# Side chain by side chain: a minibinder for a prolyl isomerase

The target is a peptidyl-prolyl cis-trans isomerase, an enzyme that speeds rotation of the peptide bond preceding proline.

Target sequence: MSIPGKDSGAVVLETSMGRIVLELYWKHAPRTCANFYQLAKQGFYDGIIFHRVISDFMIQGGDPTGTGSGGTSIYGGLFEDELHPELRFVGAGILASANAGPNTNRSQFFITLAPTPFLDGKHTIFGRVSDGLSAVREIGAAETQDDRPREEIKIVKAMVI

Starting minibinder, 83 residues: MIEEYFRAMGDLFTPEEREALRRPIEKVLRDFEESRSYPPEERERVRESVARRLFAIYQGPLVPQDTKDNEEFKRRLERFLRR

Predicted structure:
Amino acid sequence: MSIPGKDSGAVVLETSMGRIVLELYWKHAPRTCANFYQLAKQGFYDGIIFHRVISDFMIQGGDPTGTGSGGTSIYGGLFEDELHPELRFVGAGILASANAGPNTNRSQFFITLAPTPFLDGKHTIFGRVSDGLSAVREIGAAETQDDRPREEIKIVKAMVI
Amino acid sequence: MIEEYFRAMGDLFTPEEREALRRPIEKVLRDFEESRSYPPEERERVRESVARRLFAIYQGPLVPQDTKDNEEFKRRLERFLRR
């Protein structure tokens, strides 16, 4: 990857409910950040919905199928966790990788709406909301059916900065 | 009803999980409780929705998979929702 070791790469999600700016923790999670950053840069996230929204818990997206079972990575498959004890789920606005157990990361990600300390050590934390937490909270408050927003909420455009 | 739920689920939730997940679980259980006044067909649809929503909270940001703990959760949940 051409970007590990720099501290400048961030991602902006222009969503149907507002703009979210994500600071990435390149030093702690370089492989996870590179995956997220490159997928965003390549337009992979454009049009992808937040398919699972659970109030007071988290919002989840990054599955191009919208089913919760899909996704990929720039590495062609699943990749390893990048876990660090100093990074903990202490509050809202933490950006982390969804998975199907240890070392099964792909493109799906979630952003917390509240502390989730029971997730510590189980999901790679690779960034945080640096601006637009109000948009995250608005997504988290959307009306849902079976945790899926009744009115589709999507990433209109993902960009890198 | 939340305490009855956690008793039924037992060791599938740690004390830390019970505290952190209390509010999202309470919201789902409130919908279940309200459905008791619904006609039978509507009660069954709500029960199925409640089961899926409680399971989703239990799994968290995981991609769905079959595990021994997931099957035990579903079994205890089915028992809890039938009463």

The site on the target combines strand residues such as Arg52, Phe57 and Phe110 with a helical stretch carrying Pro117, Phe118 and Leu119. Loops add polar groups, including Asp56, Asn99, Arg106, His123 and Asp146.

Each round tests a substitution against the best design so far. All structures and binding outcomes here are computed, not measured.

## Round 1: serine 49 to asparagine

Honestly, the Asn49 mutant looks like a step backward in the prediction. Ser49, on the binder's third helix, hydrogen bonds to target Asp146. Asparagine's longer reach may spoil that geometry, though the variant cannot be placed reliably enough to tell. Serine stays.

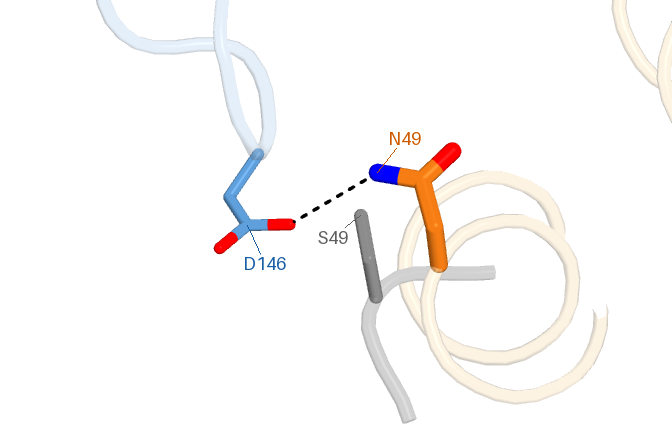
Serine 49 to asparagine beside target Asp146, with the old side chain gray, the new one orange and target residues blue. Here and below, any dashes link polar atoms that lie close in one sampled model; the text goes by what most predictions agree on, which may be fewer bonds.

## Round 2: proline 61 to leucine

Predicted engagement of the target wanes with Leu61. The binder's Pro61 sits in a loop, nestled against target Phe110, Leu119 and His123, with a backbone-to-backbone hydrogen bond to target Asn99. The leucine variant has no dependable pose, suggesting that hydrophobicity alone cannot replace the ring.

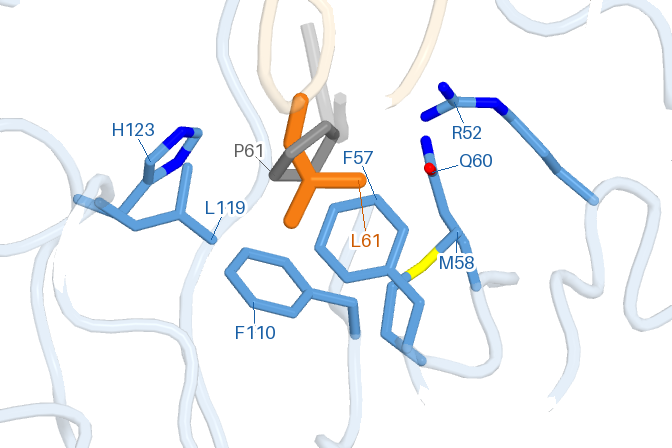
Proline 61 to leucine, with target residues including Phe110, Leu119 and His123.

## Round 3: proline 61 to tyrosine

Within the binder, the change to Tyr61 sharply decreases predicted affinity. Its contacts are uncertain, but a large phenol ring plausibly overfills the space that proline occupies between target Phe110, Leu119 and His123.

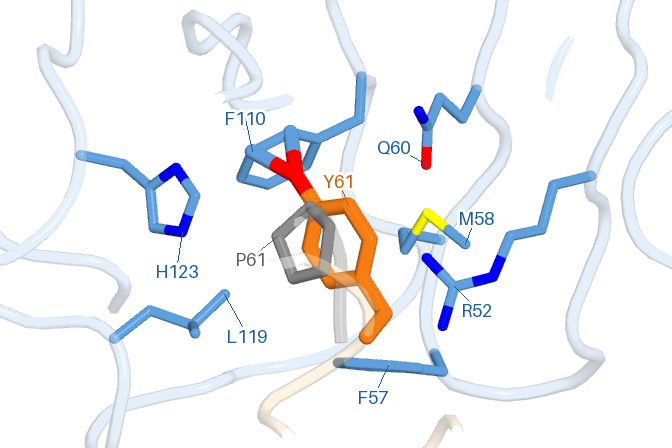
Proline 61 to tyrosine, with target residues including Phe57, Phe110 and His123.

## Round 4: arginine 23 to histidine

The His23 mutant looks like a setback for predicted binding. Arg23, on the binder's second helix, lies against target Asp56 and forms a salt bridge with it. Histidine is shorter and mostly neutral, so it probably loses that pairing, although its placement is unresolved.

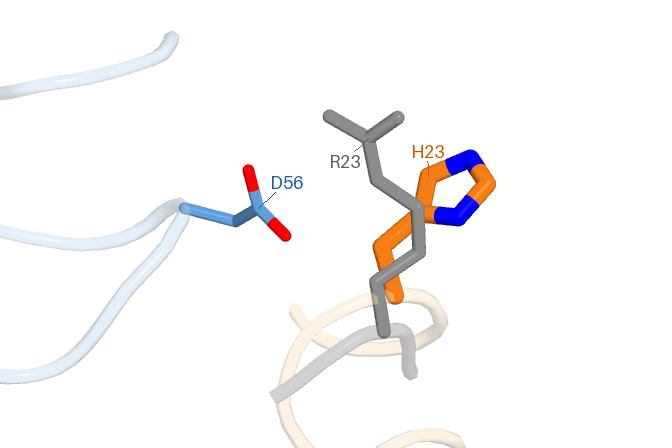
Arginine 23 to histidine beside target Asp56.

## Round 5: proline 61 to isoleucine

Modelled engagement weakens with Ile61, and no trustworthy arrangement emerges. Proline's ring restrains the backbone, which may help align the loop with target Asn99. Isoleucine gives up that restraint and adds branched bulk.

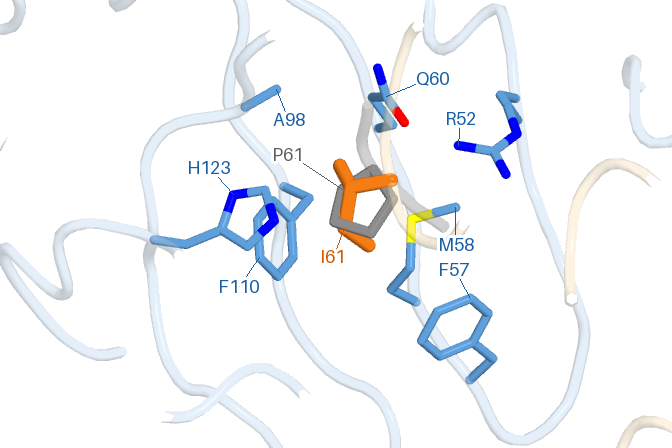
Proline 61 to isoleucine, with target residues including Ala98, Phe110 and His123.

## Round 6: proline 61 to asparagine

The change to Asn61 greatly lowers computed affinity. The complex is too uncertain to read, but a polar amide is likely a poor match for target Phe110 and Leu119, where burial would cost it hydrogen bonds to water.

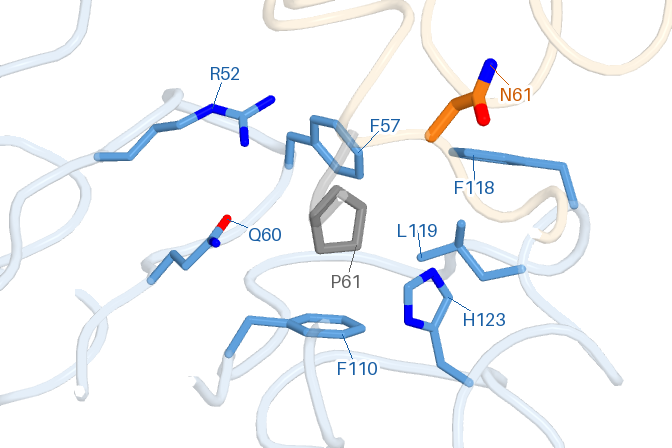
Proline 61 to asparagine, laid onto the earlier design's pose, with target residues including Phe110, Leu119 and His123.

## Round 7: glutamate 16 to glutamine

The Gln16 mutant looks like a wash in the prediction. On the binder's second helix, either side chain rests against target Pro117. They are similar in size, so the contact seems not to need the charge. Glutamate stays.

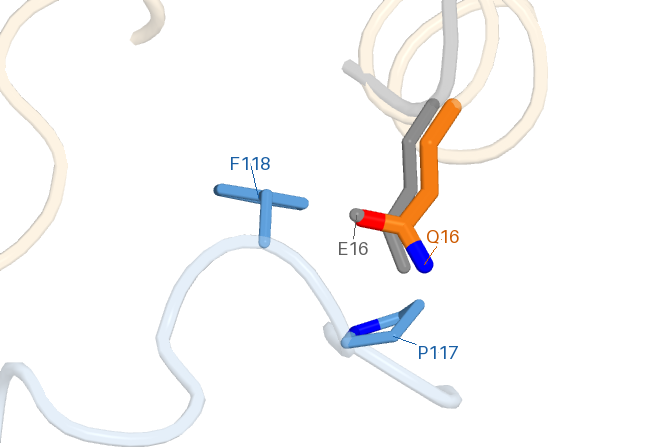
Glutamate 16 to glutamine beside target Pro117 and Phe118.

## Round 8: proline 61 to methionine

Engagement by the Met61 variant is predicted to fall. Methionine is flexible and nonpolar, yet the variant finds no convincing fit to replace proline's against target Phe110, Leu119 and His123. Adaptability apparently cannot make up for a compact ring.

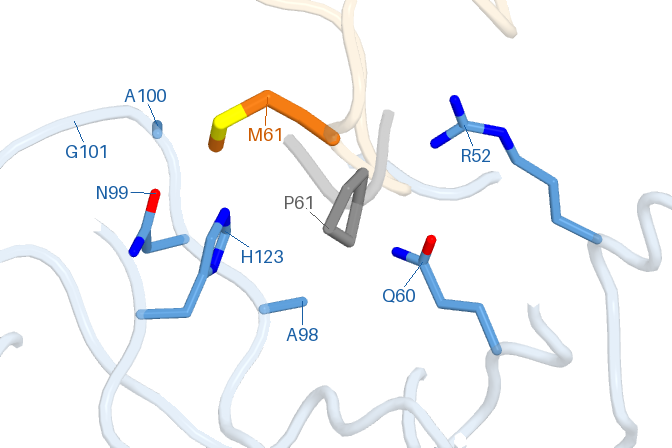
Proline 61 to methionine, laid onto the earlier design's pose, with target residues including Gln60, Asn99 and His123.

## Round 9: arginine 52 to asparagine

Putting asparagine at binder position 52 decreases expected affinity. The binder's Arg52, on the third helix, makes a salt bridge with target Asp146. A short, neutral amide cannot reproduce it, which may explain the loss, though the variant's geometry is in doubt.

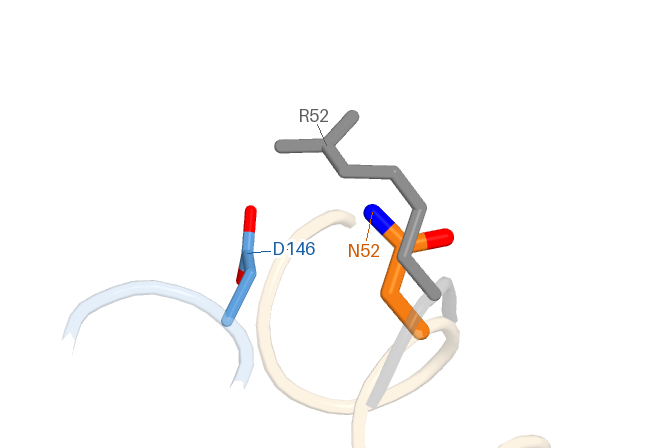
Binder arginine 52 to asparagine beside target Asp146.

## Round 10: arginine 53 to isoleucine

As modelled, the Ile53 mutant looks like a step down. The binder's Arg53 also leans on target Asp146, and a long, positive side chain presumably suits that acid better than a branched hydrocarbon. The new contacts are unclear, and the starting design remains the best so far.

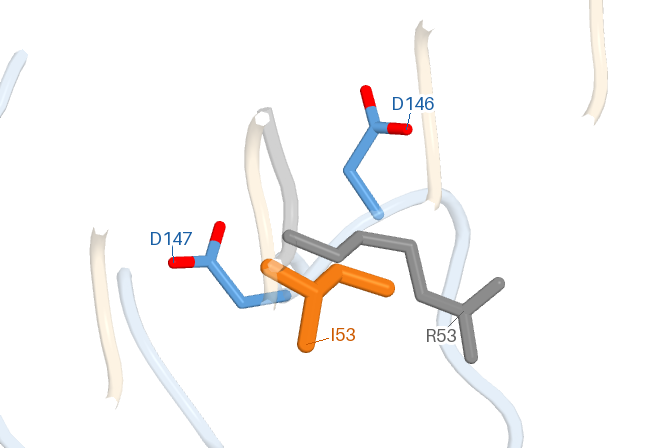
Arginine 53 to isoleucine beside target Asp146 and Asp147.

## Round 11: leucine 62 to asparagine

Predicted engagement intensifies with Asn62. In the binder's loop, Leu62 touches target Asn99 and Ala100 while its backbone hydrogen bonds to target Arg52. Asparagine keeps the hydrogen bond and loses the packing, so the contacts do not explain the gain. Asn62 is carried forward.

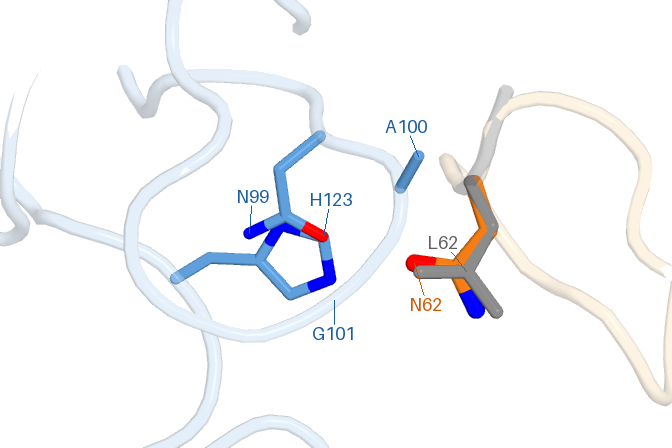
Leucine 62 to asparagine near target Asn99, Ala100, Gly101 and His123.

## Round 12: valine 63 to glutamate

Within the binder, the change to Glu63 increases predicted affinity. In the best design so far, the loop's Val63 contacts target Ser69 and Asn99 and hydrogen bonds to the latter, backbone to backbone. Glutamate preserves the Asn99 interactions, trades Ser69 for target Ala100 and Gln108, and forms a salt bridge with target Arg106. That charge pairing, unavailable to valine, is a likely source of the gain. Glu63 is kept.

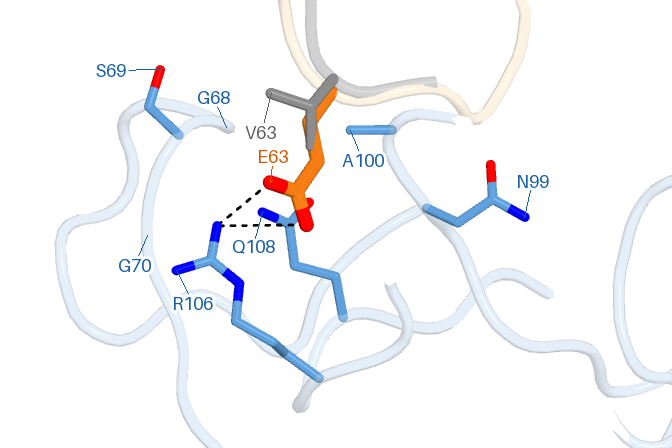
Valine 63 to glutamate, with target residues including Ser69, Asn99, Ala100, Arg106 and Gln108.

## Round 13: glutamine 59 to aspartate

Honestly, the Asp59 mutant looks like a big step backward in the prediction. Gln59, at the end of the binder's third helix, only grazes target Arg52, and the variant cannot be positioned with certainty. So light a contact does not account for the drop. Aspartate may unsettle the passage from helix to loop.

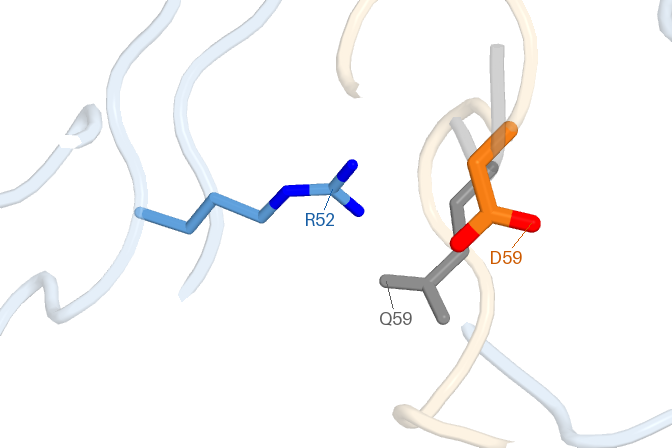
Glutamine 59 to aspartate beside target Arg52.

## Round 14: glutamate 17 to methionine

Computed engagement strengthens with Met17. This position on the binder's second helix lies against target Phe118 before and after. Methionine's pliable, sulfur-containing chain probably makes a better partner for an aromatic ring than a charged carboxylate does. Met17 joins Asn62 and Glu63 in the best design so far.

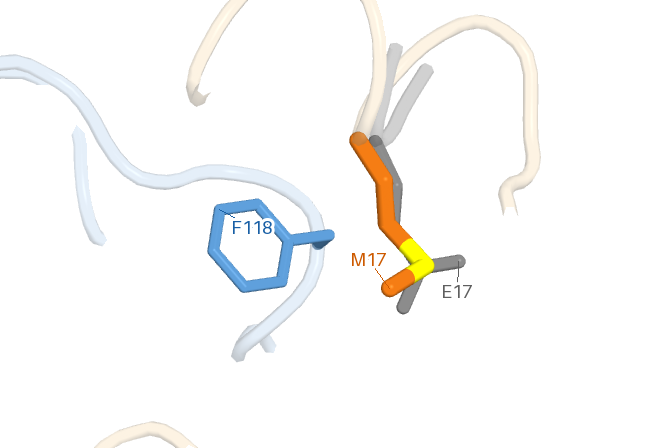
Glutamate 17 to methionine beside target Phe118.

## Round 15: glutamate 16 to glutamine

With Met17 now next door, the change to Gln16 leaves predicted affinity about the same. The binder's Glu16 touches target Pro117 and Phe118, whereas glutamine reaches only Pro117. Elsewhere, the backbone of binder Ala56 gains a hydrogen bond to target Arg52. These shifts may cancel or simply matter little, and glutamate stays.

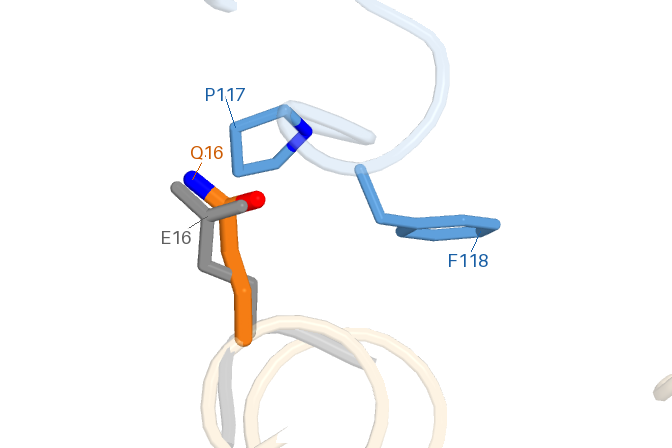
Glutamate 16 to glutamine near target Pro117 and Phe118.

## Round 16: asparagine 62 to methionine

The Met62 mutant looks like a draw for predicted binding. It retains the backbone hydrogen bond to target Arg52 and adds contact with target Ala100. As with leucine earlier, touching Ala100 from here brings no evident advantage. Asn62 stays.

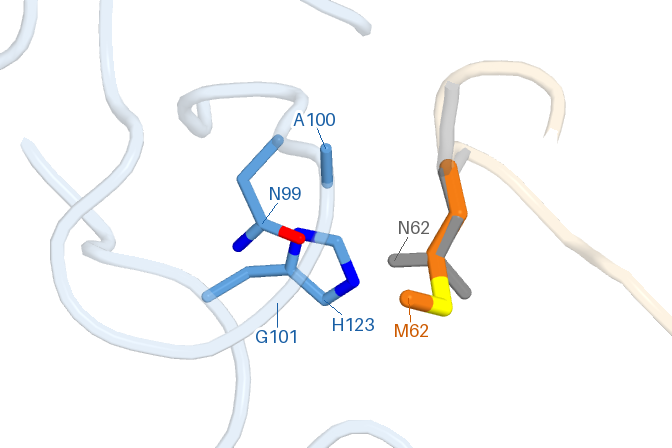
Asparagine 62 to methionine near target Asn99, Ala100, Gly101 and His123.

## Round 17: leucine 21 to valine

Predicted engagement drops steeply with Val21. From the binder's second helix, Leu21 spans target Phe57 and Phe118, but the shorter valine reaches only Phe118. Both side chains are hydrophobic, so the loss probably reflects a gap left beside Phe57. Leucine stays.

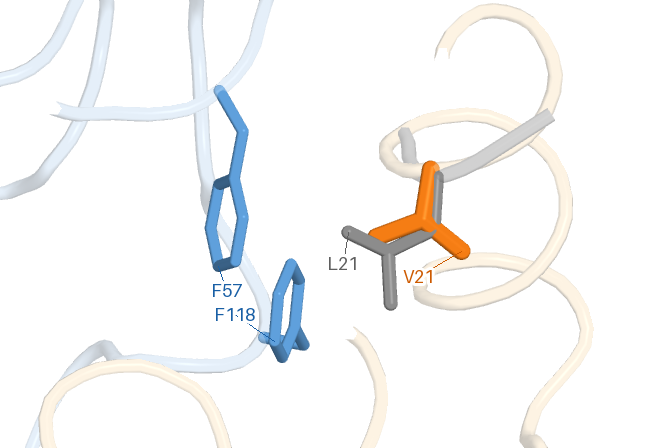
Leucine 21 to valine beside target Phe57 and Phe118.

## The resulting design

The best design overall comes from round 14 and combines leucine 62 to asparagine, valine 63 to glutamate and glutamate 17 to methionine. It is predicted to bind far better than the start, with a confidently modelled interface.

Final sequence: MIEEYFRAMGDLFTPEMREALRRPIEKVLRDFEESRSYPPEERERVRESVARRLFAIYQGPNEPQDTKDNEEFKRRLERFLRR

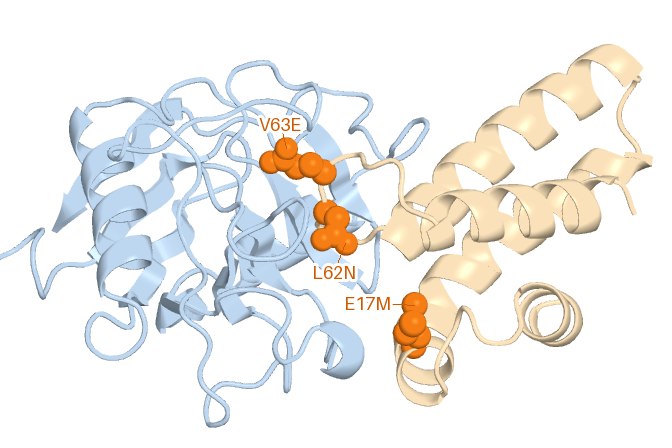
The whole final complex, with the target pale blue, the binder pale orange and side chains that differ from the start as orange spheres.

## What this target wants from a binder

The predictions favor a loop that sets proline at binder position 61 against target Phe110, Leu119 and His123, with backbone hydrogen bonds to target Arg52 and Asn99. Leucine, isoleucine and methionine fare worse there, and tyrosine and asparagine far worse. Position 62 accepts asparagine or methionine about equally, while 63 favors glutamate within reach of target Arg106.

On the binder's second helix, they favor nonpolar side chains long enough to meet the target's aromatic rings: methionine at 17 for Phe118, and leucine at 21 for both Phe57 and Phe118. Position 16 takes glutamate or glutamine. Arginine is preferred to histidine at 23, beside target Asp56, although binder Lys27 supplies that salt bridge in the final model.

On the third helix, they favor a small hydroxyl at 49 and arginines at 52 and 53 around target Asp146. The substitutions to avoid most, by these predictions, are replacing the binder's Pro61, shortening Leu21 to valine and placing aspartate at 59.